Substitutions in a minibinder against a HIT domain-containing protein

The target is a HIT domain-containing protein from a Candidatus Saccharibacteria bacterium.

Target sequence, possibly one domain of the protein: MAVCPFCDIDNPVRENELAQVFLSNPHKVPGHVLVMPKRHIENPAELTPEELQACFELIFLVQKRFMGKLGDGFDIRQSYWPFQDENSLKLKHVLFHVIPRSANDYLFQFMEGKRPEDAYAGLDDAEGDAVARLLQS

Starting binder: KKKKEELEIRLNKDNFYKLKQGVKDDDDDDDEEYEFIVTLLSPKYSEKKVLKAVEKLHKEYIKLLKQ

The two are predicted to dock like this:
Amino acid sequence: MAVCPFCDIDNPVRENELAQVFLSNPHKVPGHVLVMPKRHIENPAELTPEELQACFELIFLVQKRFMGKLGDGFDIRQSYWPFQDENSLKLKHVLFHVIPRSANDYLFQFMEGKRPEDAYAGLDDAEGDAVARLLQS
Amino acid sequence: KKKKEELEIRLNKDNFYKLKQGVKDDDDDDDEEYEFIVTLLSPKYSEKKVLKAVEKLHKEYIKLLKQ
């Protein structure tokens, strides 16, 4: 409970009644964001239809605000690892990664999967502010 | 149990959905990862159709998680 990085963070860049958006840090590309229910759930089967809808309303908002600026398409990805135990206590809160894509981006190479460390970079403050402004305007 | 499954639902040629059950390949110990993947490649889409397809995919995802 107290180890969830999202439950005690009260500064999402955008939210609605049941869901919230954070900038990913580190991120795979500029505009990589995390969309999640506000309720702490660890098994995606616990996600209610209302929470799923609330998450996707924010995902659609992200797409509208980023389209043509940070990407021309978007990957939405949710992963679940049911056999993780105390050795993998990170990111237990259910979330969707929203990753902008472009026709010529190098993420096509990452989707075929050889350089994970090359895929992540720290979020620079100026970059984060610019991305946040797209979602908050 | 060690099978890699990928489920894909397409709305149209420009938008499609994948549900992928990750299984360990021969040199990795993380066999039981499930991924819910939606790829939206077009700026033109119906949010209603996308949400409806996502809801169906989510129900299939729940079934996979509960077996």

Every structure and binding outcome here comes from prediction, not measurement.

Trial 1 makes the substitutions E33L, F36Y and L65D in the starting binder, our first parent. Binder E33 hydrogen-bonds to target S79, F36 rests against target F56 and F96, and L65 covers target P44, A45 and Y80. The prediction flags a large affinity loss. The variant cannot be placed reliably, so its contacts are unknown. Putting a hydroxyl and a charge against largely nonpolar surfaces is plausibly costly.

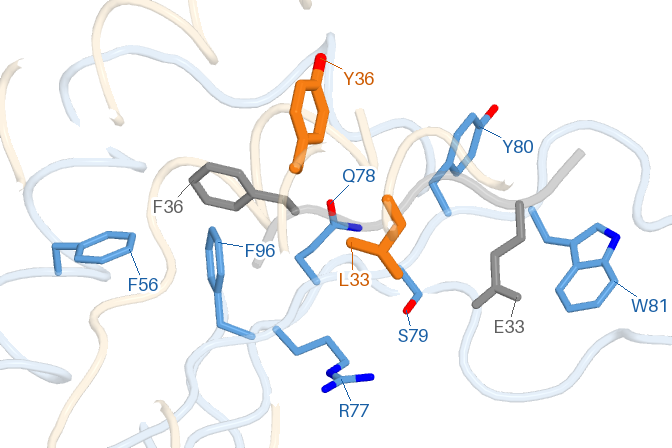
F36Y and E33L overlaid on the parent's pose near target F56, S79 and F96, with old side chains gray, new ones orange and target residues blue. These views use one predicted model apiece and draw its polar contacts as dashes; the discussion ignores those that don't recur across predictions.

Trial 2 tries E32V, F36N and L65M. Binder E32 only grazes target W81, P82 and F83, while F36 and L65 make the nonpolar contacts just described. This form is predicted to grip the target less tightly than the parent. No dependable pose emerges, but a small, polar asparagine seems a poor replacement for a ring lying against two phenylalanines.

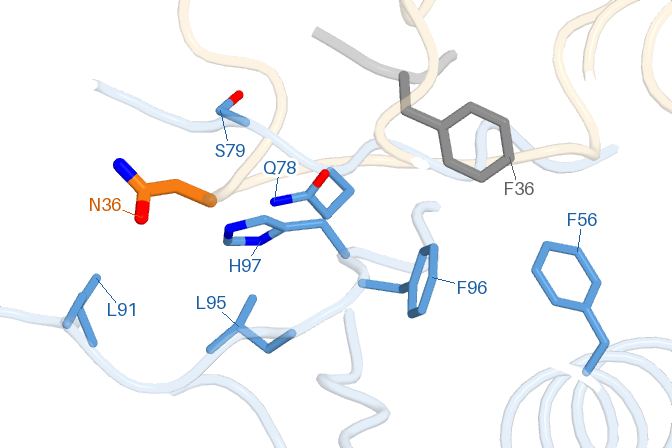
F36N overlaid on the parent's pose, near target F56, Q78 and F96.

Trial 3 pairs Q21I with L41I. Binder Q21, on the second strand, has no lasting target contact, and loop residue L41 brushes target D72 and G73. Predicted affinity is similar to the parent's, and the parent stays. Neither isoleucine engages the target, which probably explains the indifference, although binder L40 loses contact with target Q63.

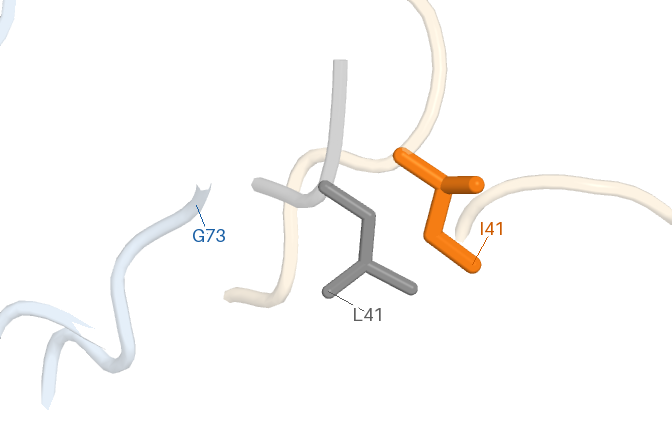
L41I beside target G73.

Trial 4 combines E35K, L65F and K66R. Binder E35 forms a salt bridge with target R77, L65 sits on the patch around target P44, and K66 has no regular partner. With these, the modelled association seems to deteriorate. The new contacts are uncertain. Lysine would turn attraction to target R77 into repulsion, and phenylalanine may be too bulky at the helix end.

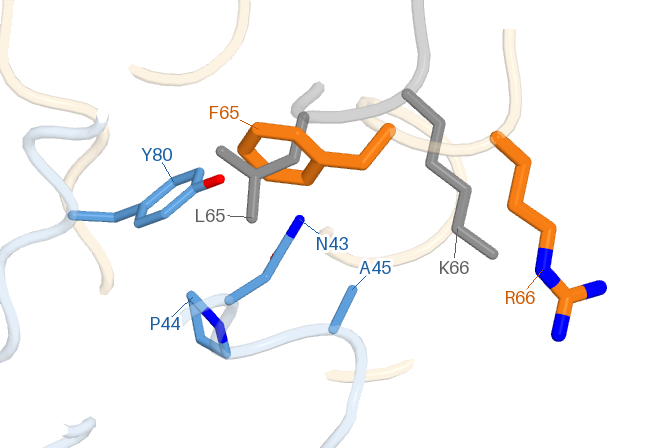
L65F and K66R near target P44, A45 and Y80.

Trial 5 introduces E32Y, F36M and H58N. Binder E32 is peripheral, F36 meets the two target phenylalanines, and H58, on the helix, touches target L47 and L52. This set is flagged for a steep drop in predicted affinity. There is no trustworthy pose to inspect, though removing two rings together could leave this hydrophobic surface poorly filled.

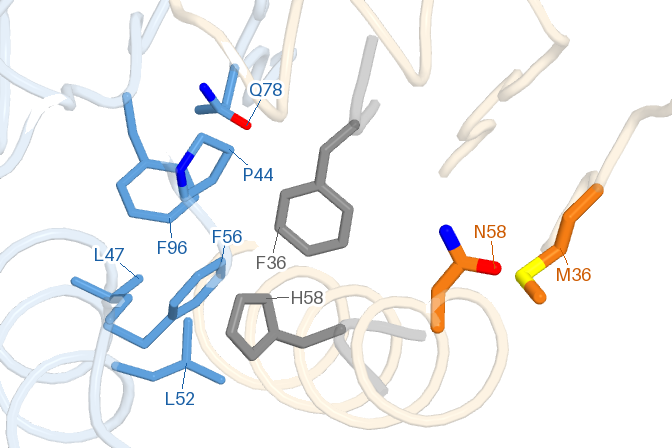
F36M and H58N overlaid on the parent's pose, with target L47, L52, F56 and F96.

Trial 6 makes L40I and E55K. Binder L40 ends the third strand, pairing its backbone with target F74 and leaning on target Q63 and I76, while E55 skims target L52. The resulting binder is expected to hold the target less tightly. Its placement is unresolved. Isoleucine branches closer to the backbone than leucine and may fit differently, but the charge reversal could also contribute.

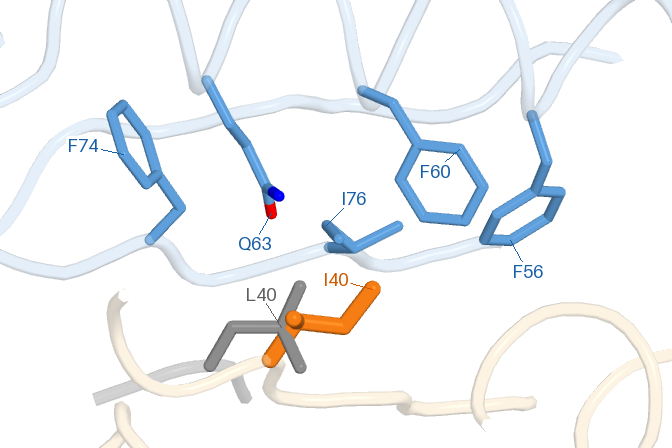
L40I among target Q63, F74 and I76.

Trial 7 puts L40I with D30P and L51V. Binder L40 sits as before, D30 lies in a loop free of the target, and L51 contacts target Q53. Computed affinity is far lower than the parent's. Without a reliable structure, we can only suspect that a stiffened loop or a shorter side chain less suited to a helix adds to any cost of L40I.

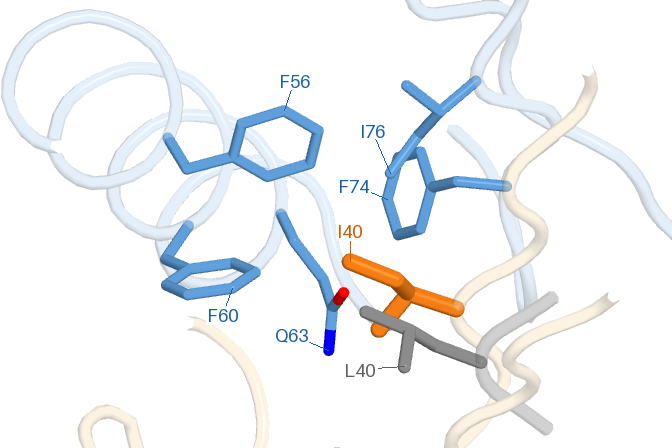
L40I with target F56, F60, Q63, F74 and I76.

Trial 8 tests D31E and E32K, where the loop enters the third strand. Binder D31 makes no consistent contact, and E32 lightly touches target W81 through F83. The predicted association seems to hold, and the parent is kept. Binder E31 now reaches target F83 and K32 remains marginal, while V38 loses its packing against target I76. The gain and loss may cancel.

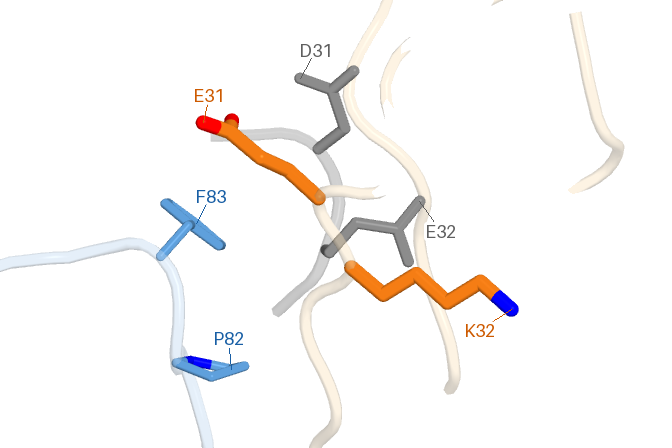
E32K and D31E near target P82 and F83.

Trial 9 brings D30F, F36W and E47T. Binder D30 is off the interface, F36 lies against target F56 and F96, and E47 both touches target F60 and forms a salt bridge with target K64. The prediction points to an affinity loss. No pose is convincing, but tryptophan may overfill the site, and threonine cannot keep the salt bridge.

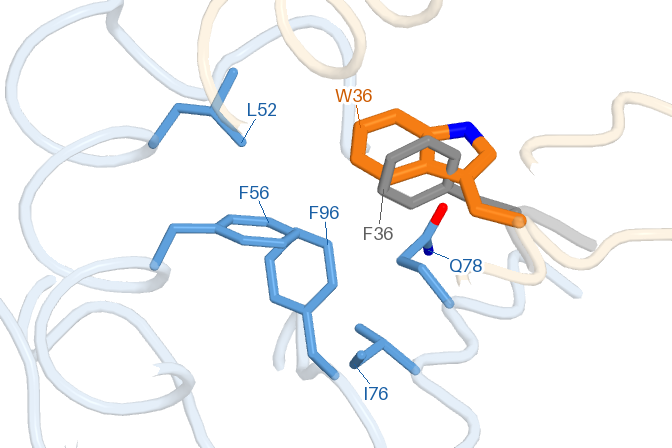
F36W among target L52, F56, I76, Q78 and F96.

Trial 10 makes Y45F and H58Y. Binder Y45 rests on target F60 and Q63 from a loop, and H58 on target L47 and L52. This form is predicted to grip more tightly and becomes the parent. Binder Y58 keeps both leucine contacts, adds target P44 and F96, and hydrogen-bonds to target Q78 and the backbone of target P44. Binder F45 has no stable contact in this model. The longer tyrosine probably fills the site better while finding partners for its hydroxyl, though neither substitution is tested alone.

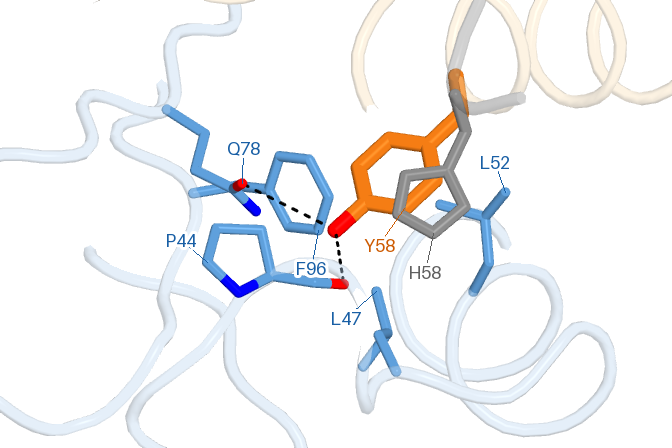
H58Y with target P44, L47, L52, Q78 and F96.

Trial 11 applies E32K and L65I. In this parent, binder E32 has no persistent contact and L65 touches target P44 and Y80. With the pair, the modelled association seems to improve, and both carry forward. Binder K32 lies against target F83, I65 keeps the leucine's partners, and Y34 picks up target P82. Extra packing on this target loop may help, as may a different fit at the helix end.

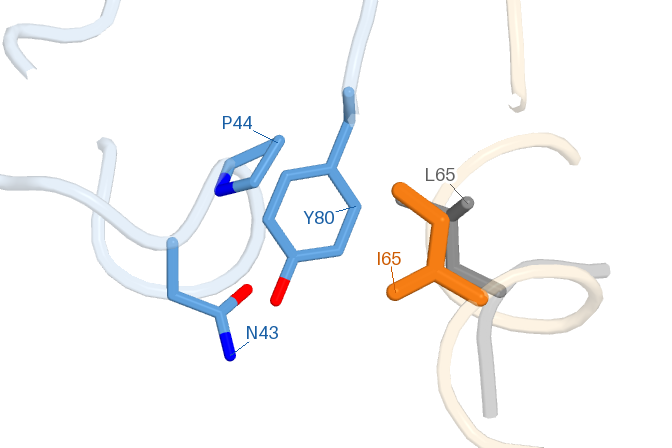
L65I beside target N43, P44 and Y80.

Trial 12 combines Q21I, D31E and L41I. Binder Q21 and D31 make no steady contacts, and L41 just reaches target D72. Predicted affinity is higher, so this variant becomes the parent. Binder I21 stays off the target, E31 grazes target F83, and I41 grazes target D72 and G73. Elsewhere, binder V38 gains target F56 and L40 gains target Q63, although K24 approaches the like-charged target R77. The strand may settle better, but the new side chains' own contacts do not explain the gain, and all three appeared in neutral trials on the first parent.

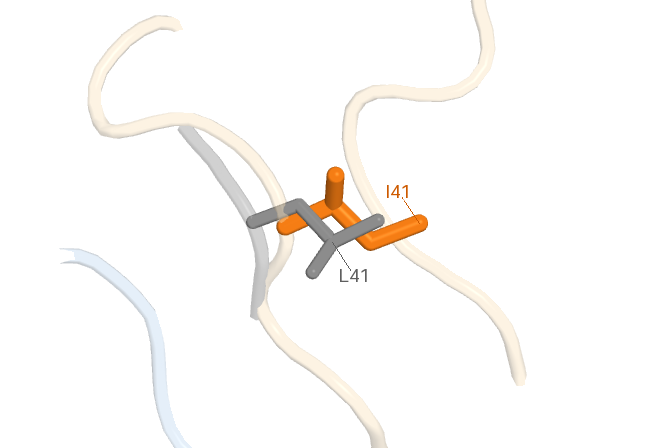
L41I, with no target residue near enough to draw.

Trial 13 tries L19V, D30G and L40I. Binder L19 is outside the interface, D30 brushes target F83, and L40 contacts target Q63, F74 and I76. The prediction flags no real change in affinity, and the parent stays. Binder I40 keeps its backbone bond but packs only against target F74. New contacts from binder E31 to target F83 and L51 to target F60 may offset the losses.

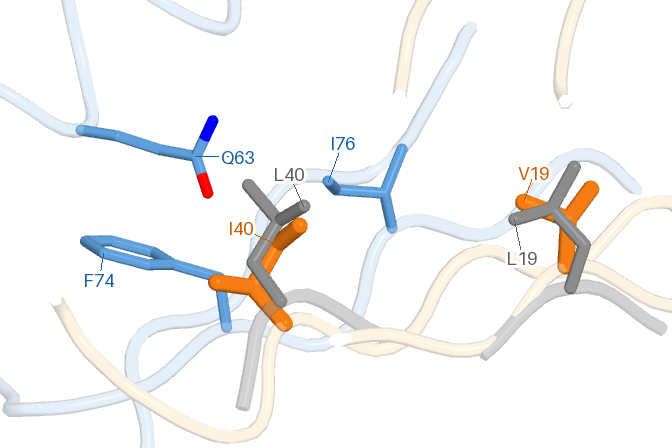
L40I and L19V, with target Q63, F74 and I76.

Trial 14 pairs L40I with V50A. Binder L40 has those same three partners, and V50, on the helix, touches target F60. This form is expected to grip less tightly. Binder I40 meets target F60, Q63 and I76 but no longer packs against target F74, while A50 still reaches target F60. Since L40I was just tolerated in this parent, the smaller alanine is the likelier cause, alone or in combination.

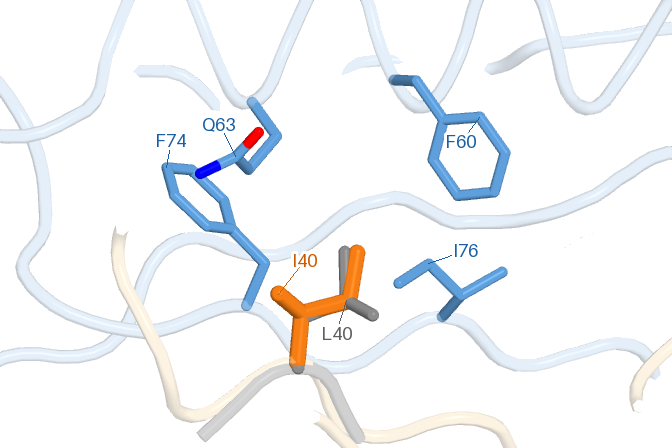
L40I near target F60, Q63, F74 and I76.

Trial 15 makes E55K and I62V on the helix. Binder E55 skims target L52 and Q53, and I62 sits on target A45. Computed affinity is similar, so neither is adopted. Binder K55 packs against target Q53 and hydrogen-bonds to it, and V62 retains target A45. A hydrogen bond that competes with water often adds little, which may be the case here.

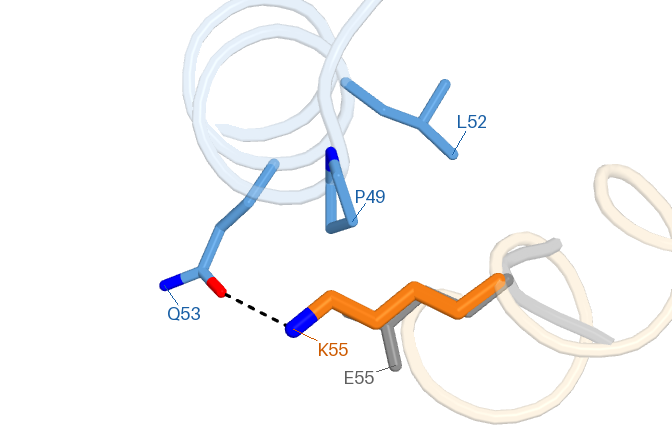
E55K beside target P49, L52 and Q53.

Trial 16 introduces E33D and V38I on the third strand. Binder E33 lies on target W81, while V38 touches target F56 and I76 and pairs with the latter's backbone. The predicted association seems to deteriorate sharply. Both new residues keep those partners, although binder L40 loses its packing on target F74. The contacts do not explain so large a drop. Crowding by isoleucine and aspartate's weak preference for strands are both candidates.

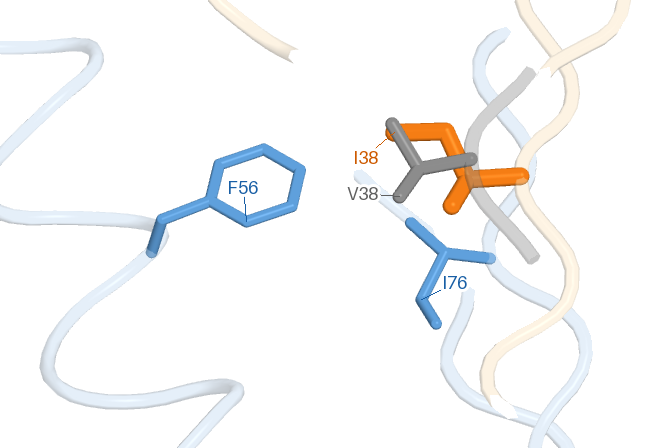
V38I against target F56 and I76.

Trial 17 tests K1R and D30G. Binder K1 has no regular target contact, and D30 only brushes target F83. The prediction suggests unchanged affinity, and the parent is retained. Binder R1 and G30 are as uninvolved as the residues they replace, which probably explains the result.

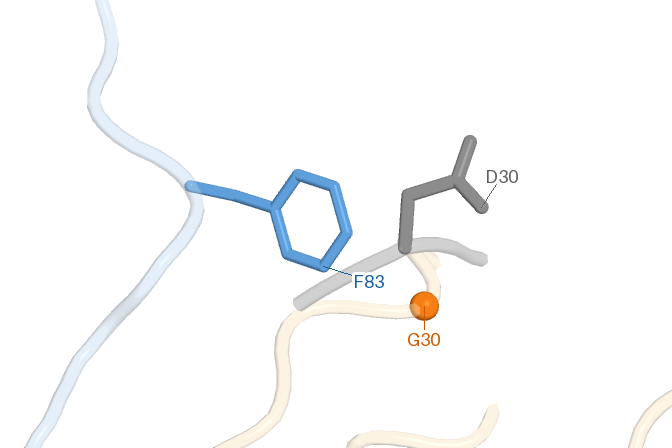
D30G near target F83.

The best design is the one from trial 12, carrying Q21I, D31E, E32K, L41I, Y45F, H58Y and L65I. It is predicted to bind far better than the start, with a confidently modelled interface.

Final binder: KKKKEELEIRLNKDNFYKLKIGVKDDDDDDEKEYEFIVTLISPKFSEKKVLKAVEKLYKEYIKLIKQ

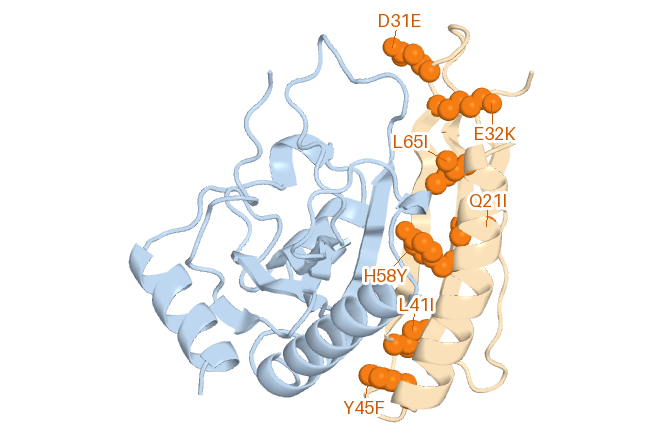
The final complex, with the target pale blue, the binder pale orange and the substituted side chains as orange spheres.

The predictions favor a binder that lays a strand along the target's strand and a helix over the neighboring hydrophobic surface. Binder Y34, F36, V38 and L40 pair backbones with target Y80, Q78, I76 and F74, respectively. Phenylalanine at 36, valine at 38 and leucine at 40 are the best-supported side chains. Binder glutamates 35 and 47 complement target R77 and K64, and in the final model binder F45 and V50 cover target F60. Further along the helix, the predictions favor tyrosines at 58 and 61, which combine packing with hydrogen bonds around target P44 and Q78, and medium aliphatic residues at 62 and 65.

They disfavor variants that replace binder F36, remove either salt bridge, shrink position 50 or 58, put a charge or a ring at 65, or combine V38I with E33D. Each warning comes from substitutions made together, so the blame on any single one remains an inference.